# A nanobody against a DUF3577 protein: interface chemistry, swap by swap

The target, a DUF3577 domain-containing protein from Enterobacterales, presents a helix and neighbouring strands on which acidic, polar and hydrophobic side chains lie close together. A binder has to cover the hydrophobic ones without stripping water from charged groups it cannot pair. The binder here is a 117-residue nanobody. All structures and outcomes below are computed predictions, untested by experiment.

Target sequence: MTTHTERKYFDLHTRGLGYVNRLRTVTPKKGSPFMACTIAALRGTVSEPEYTYIDVRVYNAQAVSLLEGCQDALEKKQKVLIAFSIGDIYPECFTYQAGPKKDQCGCSIKGRLIKITTIKIDGHEVYREGAGESQPTDA

Starting nanobody: EVQLVESGGGLVQPGRSLTLSCAASGFTFSLTKMGWYRQAPGKQRELVAAIFLGQTKYADSVKGRFTISRDNAKNSIYLQMNSLRPEDTALYYCAALRTLLYKKIYWGQGTQVTVSS

Computed backbone of the complex, before any changes:
Amino acid sequence: MTTHTERKYFDLHTRGLGYVNRLRTVTPKKGSPFMACTIAALRGTVSEPEYTYIDVRVYNAQAVSLLEGCQDALEKKQKVLIAFSIGDIYPECFTYQAGPKKDQCGCSIKGRLIKITTIKIDGHEVYREGAGESQPTDA
Amino acid sequence: EVQLVESGGGLVQPGRSLTLSCAASGFTFSLTKMGWYRQAPGKQRELVAAIFLGQTKYADSVKGRFTISRDNAKNSIYLQMNSLRPEDTALYYCAALRTLLYKKIYWGQGTQVTVSS
Repeated sequence: MTTHTERKYFDLHTRGLGYVNRLRTVTPKKGSPFMACTIAALRGTVSEPEYTYIDVRVYNAQAVSLLEGCQDALEKKQKVLIAFSIGDIYPECFTYQAGPKKDQCGCSIKGRLIKITTIKIDGHEVYREGAGESQPTDA
Repeated sequence: EVQLVESGGGLVQPGRSLTLSCAASGFTFSLTKMGWYRQAPGKQRELVAAIFLGQTKYADSVKGRFTISRDNAKNSIYLQMNSLRPEDTALYYCAALRTLLYKKIYWGQGTQVTVSS
């Protein structure tokens, strides 16, 4: 039972590892610009991985800053792997407008990227939440 | 308020070395992409080097000669400039790139580097 002093949000959260794709800024007709990307979330076995694609909006300031820092790597076609927390996933259904599946239903998984805890670029860890920043780095 | 204070510029002979420093305050330094830019007289300001998350980027003209580094504990970035050439003569600016949605760059006032016999 919720008290009268505040509302609580549900905690439908999905955590995992996934590759960042289609990083971009979206400028909607109404509202403020926001960052978006598609996470190819890893599922199944390590030896035969499968992907679940989740289209996410990115509002958290730390996540935005971290993904901005990965833009150069993504432009170079490097693999950017993140440990993520995505909130409020839901399906968005559509009808194919052309091609072999025309008039069939499809589904896209949507969500909100809440947090990034690690980042690897081409297998090298470049960020970990709470890691020390005691030394300058040289690339 | 964002403040960026460059130091370490000066007059040096070709082939010598110089280290630029930039002390930053007024923002979350460890989560901010930082860079060095330079502007020669009559030319547009250009990126020299940038650093974030252990990733670095260099202008082609300085690769192998210049090294950017950062110390998040001291809120500072550095530019080690080796094998200086007369064409490296410019006003060098520290920059904080807080540019995701609104493309905001904060600039220091610059420090002059002059490479001349």

Numbering runs sequentially along each chain and follows no antibody scheme. Every swap is in the nanobody, and each mutant is compared with the reference, the best design up to that point.

## The CDR3 and CDR2 contacts with the acidic helix

The T99K swap in CDR3 reduces predicted affinity for the target. In the reference, T99 hydrogen-bonds to target E68. A lysine might seem a natural partner for that carboxylate, but it is much longer than threonine and may not fit the same space. The mutant has no reliable pose against which to check this idea, and the starting design remains the reference.

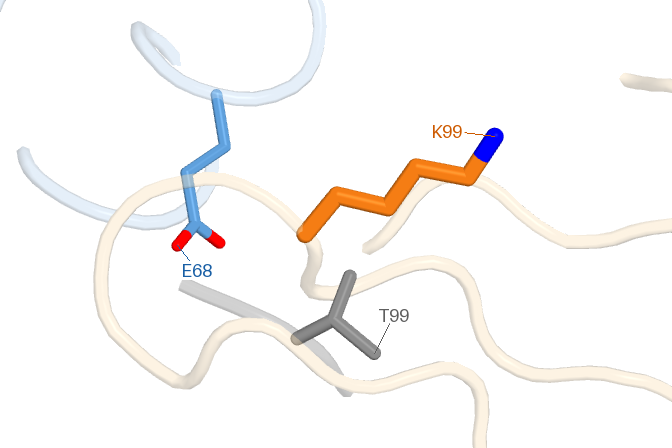
T99K beside target E68, with the old side chain gray, the new one orange and target residues blue. Dashes in these pictures mark polar contacts in a single prediction; a bond that most other predictions lack is treated as absent in the text.

Model output for T56V with K57I, both in CDR2: essentially unaltered binding to the target. V56 grazes target K76, where threonine had no steady contact, and I57 rests against target D72, which lysine only brushed. The pose shifts: binder L31 reaches target L66, and binder L100 meets target L23 and forms a backbone hydrogen bond to target T25. In exchange, binder F52 leaves target S65 and binder T99 loses its bond to target E68. Gains and losses plausibly cancel, and neither swap is kept.

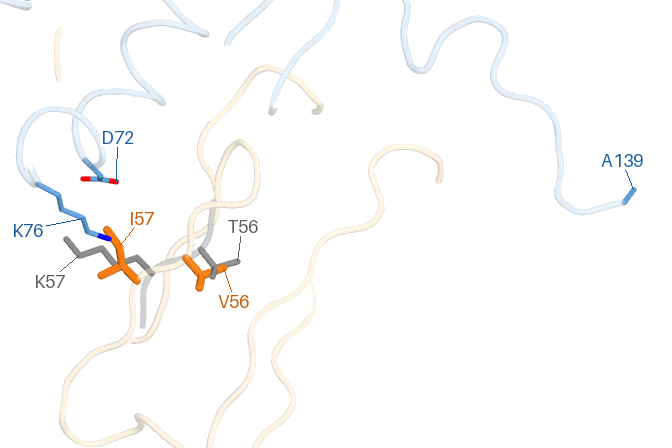
K57I and T56V, with target D72, K76 and A139.

## The CDR1 edge and the CDR3 tip

Here S30Y in CDR1 and L100N in CDR3 are examined together. Predicted binding is diminished. In the reference, S30 only skims target E133, whereas L100 lies against target M35 and E68 and makes a backbone hydrogen bond to the latter. Asparagine would cover methionine less well than leucine does, but the mutant cannot be placed with confidence and either swap could be responsible.

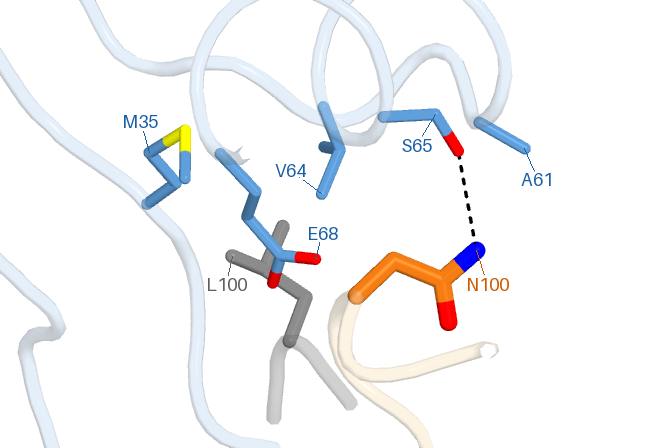
L100N among target M35, V64, S65 and E68.

The S30R and I51P swaps together reduce predicted affinity. I51, in CDR2, has no steady target contact, but proline removes a backbone NH and could distort the segment carrying binder F52 and L53, which both touch the target. No dependable pose emerges to show whether R30 pairs with target E133.

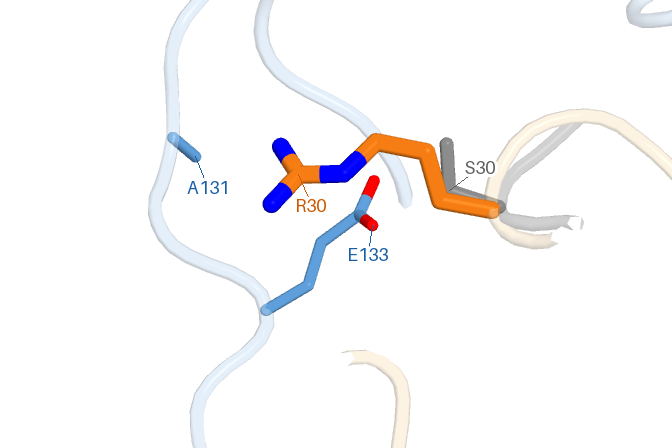
S30R laid onto the earlier design's pose, with target A131 and E133.

Model output for S30N with Y102M: impaired binding to the target. S30 is peripheral, Y102 in CDR3 has no stable partner on the target, and the mutant's pose is uncertain, so the contacts do not explain this result.

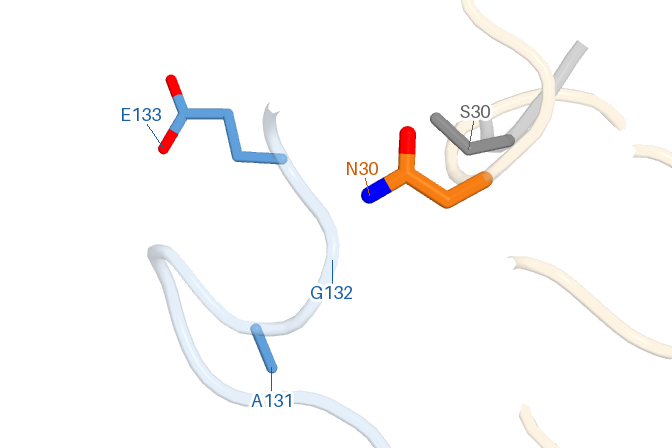
S30N near target A131, G132 and E133.

Here the CDR3 pair L100I and L101F is examined. Modelled binding is diminished, with no trustworthy pose. In the reference, L100 covers target M35 while L101 lies against target P33 and F34. Both swaps preserve hydrophobicity, which suggests that shape matters: isoleucine branches closer to the backbone, and phenylalanine adds a broad, rigid ring.

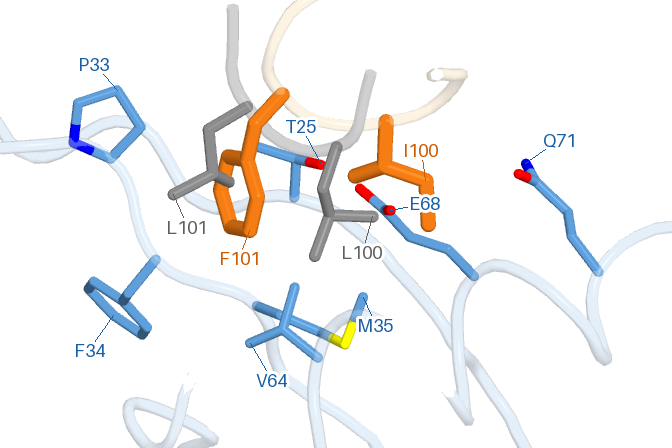
L100I and L101F, with target T25, P33, F34, M35 and E68.

The L53D and L100Y swaps lower predicted affinity. L53, in CDR2, sits against target L66 and V126, where an aspartate would probably shed water without finding a partner for its charge. Tyrosine may also be too bulky for the leucine's place beside target M35. Both readings are tentative, since the mutant has no well-defined pose. The starting design is still the reference.

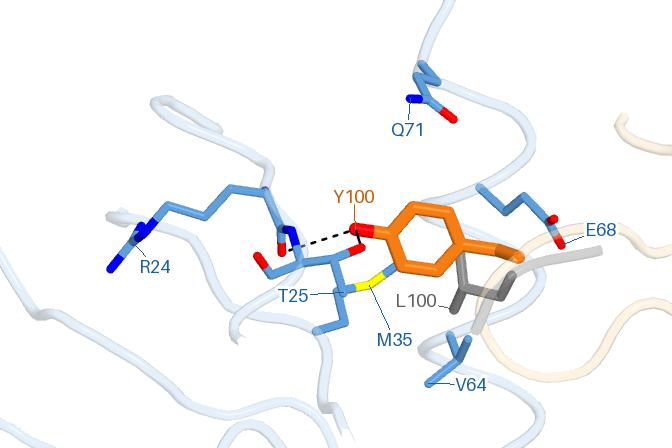
L100Y, with target R24, T25, M35, E68 and Q71.

## CDR1 on the helix, CDR2 on the strand

Model output for L31V alone: greatly improved binding to the target. In CDR1, L31 contacts target Q62, while the shorter V31 nestles among target Q62, S65 and L66. The pose shifts with it. Binder F52 trades target S65 for C70, and binder Q55 moves from target I121 to V126. Target E68 loses its hydrogen bond from binder T99 but gains a salt bridge with binder R98.

Valine probably lets the nanobody seat more snugly against the helix, so that removing a single methylene rearranges contacts in all three loops. This mutant becomes the reference.

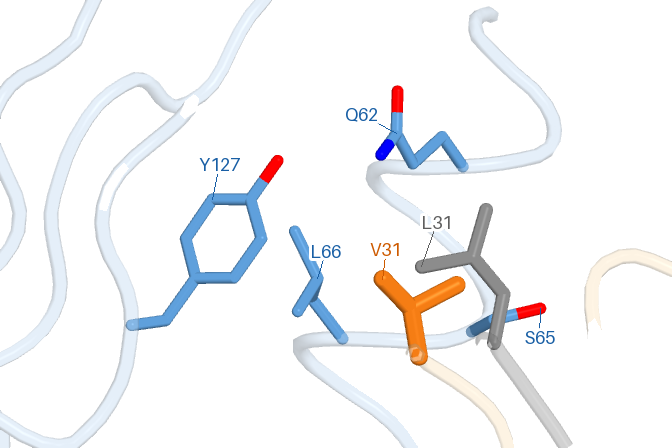
L31V among target Q62, S65, L66 and Y127.

Here T28D in CDR1 and G54R in CDR2 are examined. Predicted binding is strongly enhanced. Neither original residue has a steady target contact, but D28 hydrogen-bonds to target Q62 and R54 to the backbone of target E125. Binder R98 also gains a hydrogen bond to target S65. A carboxylate suits the NH groups of a glutamine amide, and arginine has the length and the donors to reach a backbone carbonyl. The added bonds probably account for the gain, though the credit cannot be divided. Both swaps enter the reference.

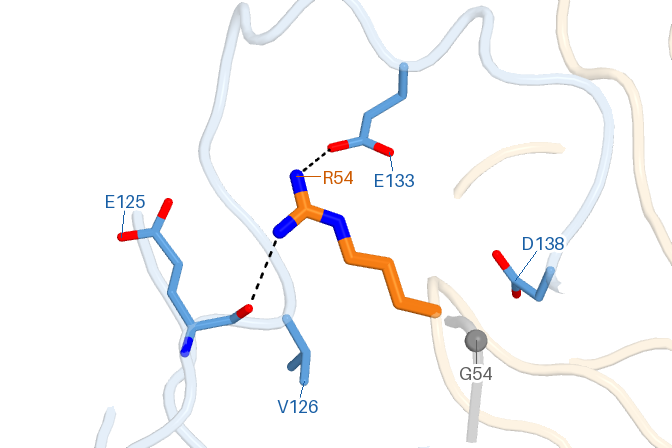
G54R, with target E125, V126, E133 and D138.

The I51M and L53A swaps in CDR2 reduce predicted affinity. Position 51 makes no steady target contact with either side chain. L53 spans target L66, V126 and Y127, whereas A53 keeps only Y127, which binder V31 now touches too. Lost hydrophobic coverage between helix and strand is the likely cost, although an internal effect of methionine cannot be excluded. The reference stands.

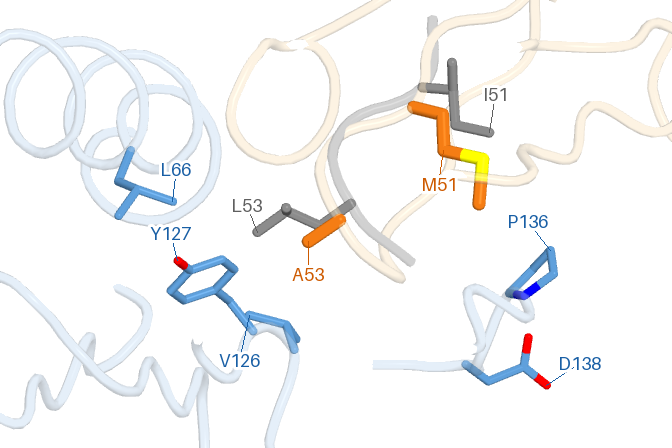
L53A and I51M, with target L66, V126 and Y127.

## The helix face and its hydrophobic flanks

Model output for R98Y with L101K, both in CDR3: severely impaired binding. R98 supplies a hydrogen bond to target S65 and a salt bridge to target E68, while the uncharged Y98 merely brushes both. L101 covers target P33, F34 and V64, of which K101 retains only V64. The mutant thus gives up both a charge pair and hydrophobic contact, and either loss could explain much of the drop. It is set aside.

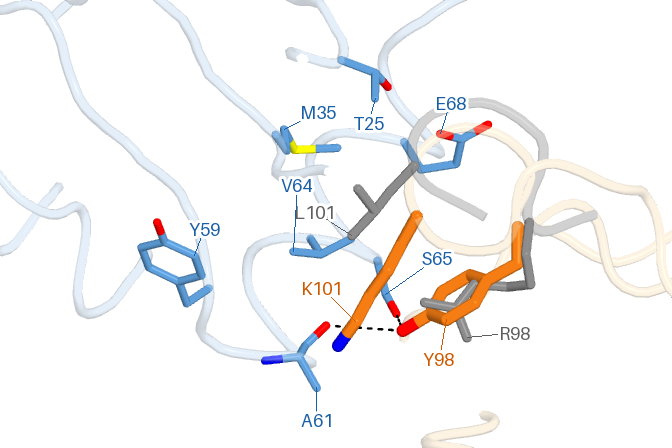
R98Y and L101K, with target M35, V64, S65 and E68.

Here V31A in CDR1 and I51H in CDR2 are examined. Computed binding is sharply diminished. A31 makes a backbone hydrogen bond to target S65 but lacks valine's fit against target Q62, S65 and L66. Elsewhere, binder F52, Q55 and R98 lose their respective contacts with target C70, V126 and S65. Alanine seems too small for a place where leucine seems too long. However, H51, which like isoleucine has no steady target contact, could also disturb CDR2 from within. Neither swap is carried forward.

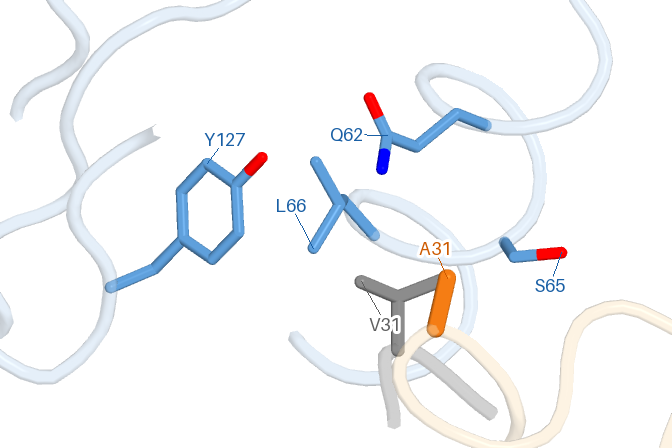
V31A among target Q62, S65, L66 and Y127.

The Q55L and L97I swaps enhance predicted affinity. In CDR2, L55 lies against target V126 just as glutamine does, but offers that valine a wholly nonpolar partner. In CDR3, position 97 only grazes target E68 before and after. Binder T99 gains a hydrogen bond to target Q71, while binder L101 loses touch with target V64. A better hydrophobic match and a small adjustment of CDR3 are both plausible causes, and the reference takes on both swaps.

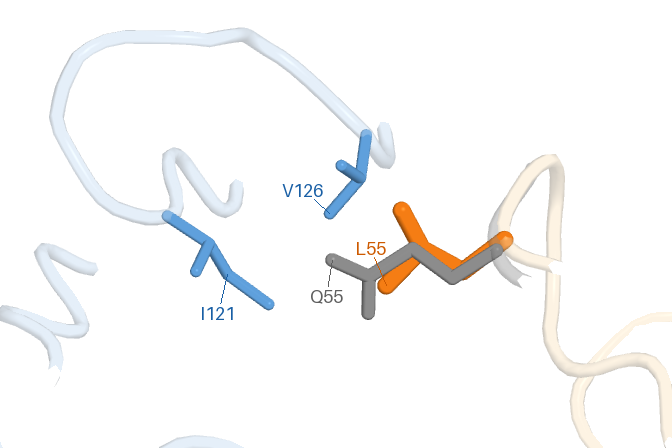
Q55L beside target I121 and V126.

Model output for L55D in CDR2 with R98S in CDR3: greatly impaired binding. D55 has no steady contact where leucine covers target V126. S98 still hydrogen-bonds to target E68, but arginine's salt bridge and packing there are gone, as is its bond to target S65. Binder T99 also lets go of target Q71. A short, neutral donor appears a poor substitute for arginine, though the aspartate may share the blame. The reference is unchanged.

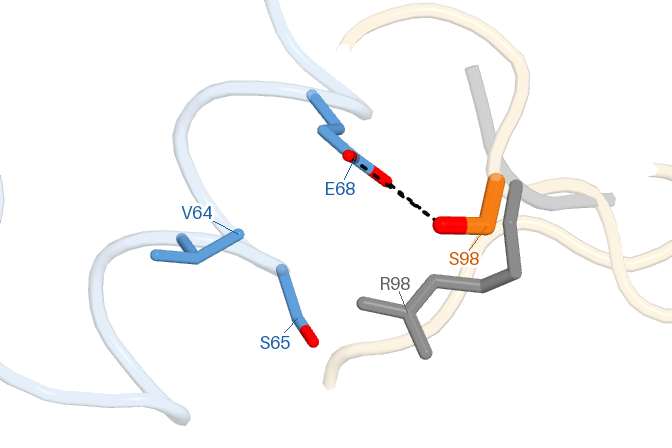
R98S, with target V64, S65 and E68.

Here L100D in CDR3 is examined alone. Predicted binding is greatly diminished. In the reference, L100 fits among target L23, M35, E68 and Q71 and makes a backbone hydrogen bond to target T25. D100 keeps only a glancing contact with target E68, and binder R98 loses its bond to target S65. Aspartate probably fails twice over, leaving hydrophobic surface uncovered and bringing a negative charge near a glutamate. The swap is not kept.

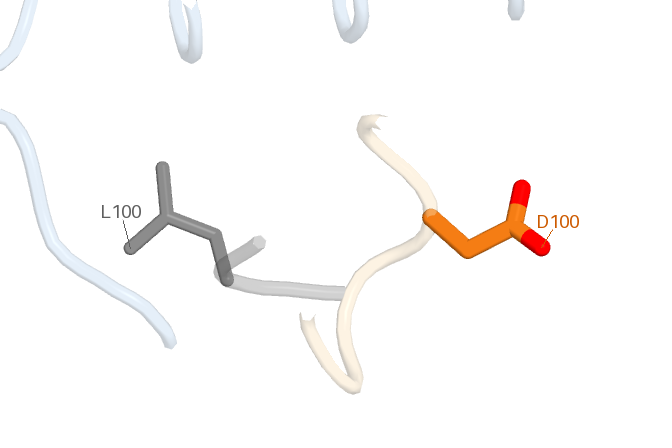
L100D, with the old binder laid onto the new pose and no target residue close enough to draw.

## The whole interface

The best design overall carries T28D, L31V, G54R, Q55L and L97I. It is predicted to bind far better than the starting nanobody, and its interface is modelled with confidence.

Final nanobody: EVQLVESGGGLVQPGRSLTLSCAASGFDFSVTKMGWYRQAPGKQRELVAAIFLRLTKYADSVKGRFTISRDNAKNSIYLQMNSLRPEDTALYYCAAIRTLLYKKIYWGQGTQVTVSS

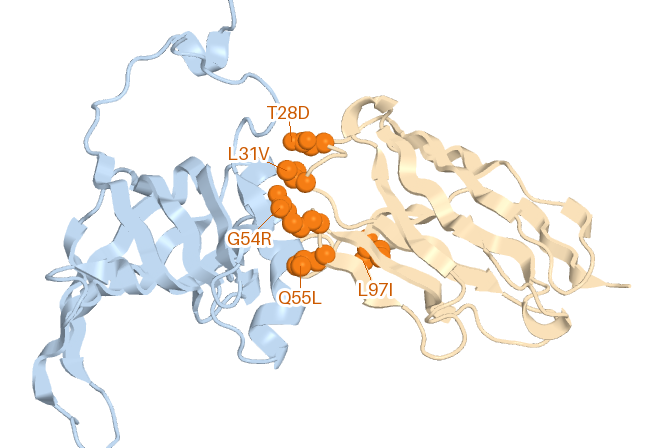
The final complex, with the target pale blue, the binder pale orange and side chains that differ from the start as orange spheres.

On the target helix, the predictions favor a compact, branched hydrophobic residue at binder position 31, where valine over leucine is the only gain traced to a single swap. They also favor arginine at binder position 98, paired with target S65 and E68, although it is only ever replaced alongside another residue. Binder K33 forms a salt bridge with target D72, and binder F52 covers target L66, G69 and C70, but neither is varied, so their value is inferred from contacts alone.

On the flanks, the predictions favor leucines: binder L53 and L55 around target V126, binder L100 against target L23 and M35, and binder L101 against target P33 and F34. Threonine suits binder position 99, bonding to target Q71. Binder D28 and R54 are favored as a pair, though the hydrogen bonds they show when introduced are not among the final model's main contacts.

The clearest things to avoid in the binder are aspartate at 100 and lysine at 99, each unfavorable on its own. Paired swaps also argue, less directly, against alanine at 31 or 53, charge at 53, 55 or 101, reshaping the CDR3 leucines, and losing the positive charge at 98. Every mutant that alters binder S30 or I51 also fares worse, always with a second swap present, so a residue with little target contact should not be assumed free to change.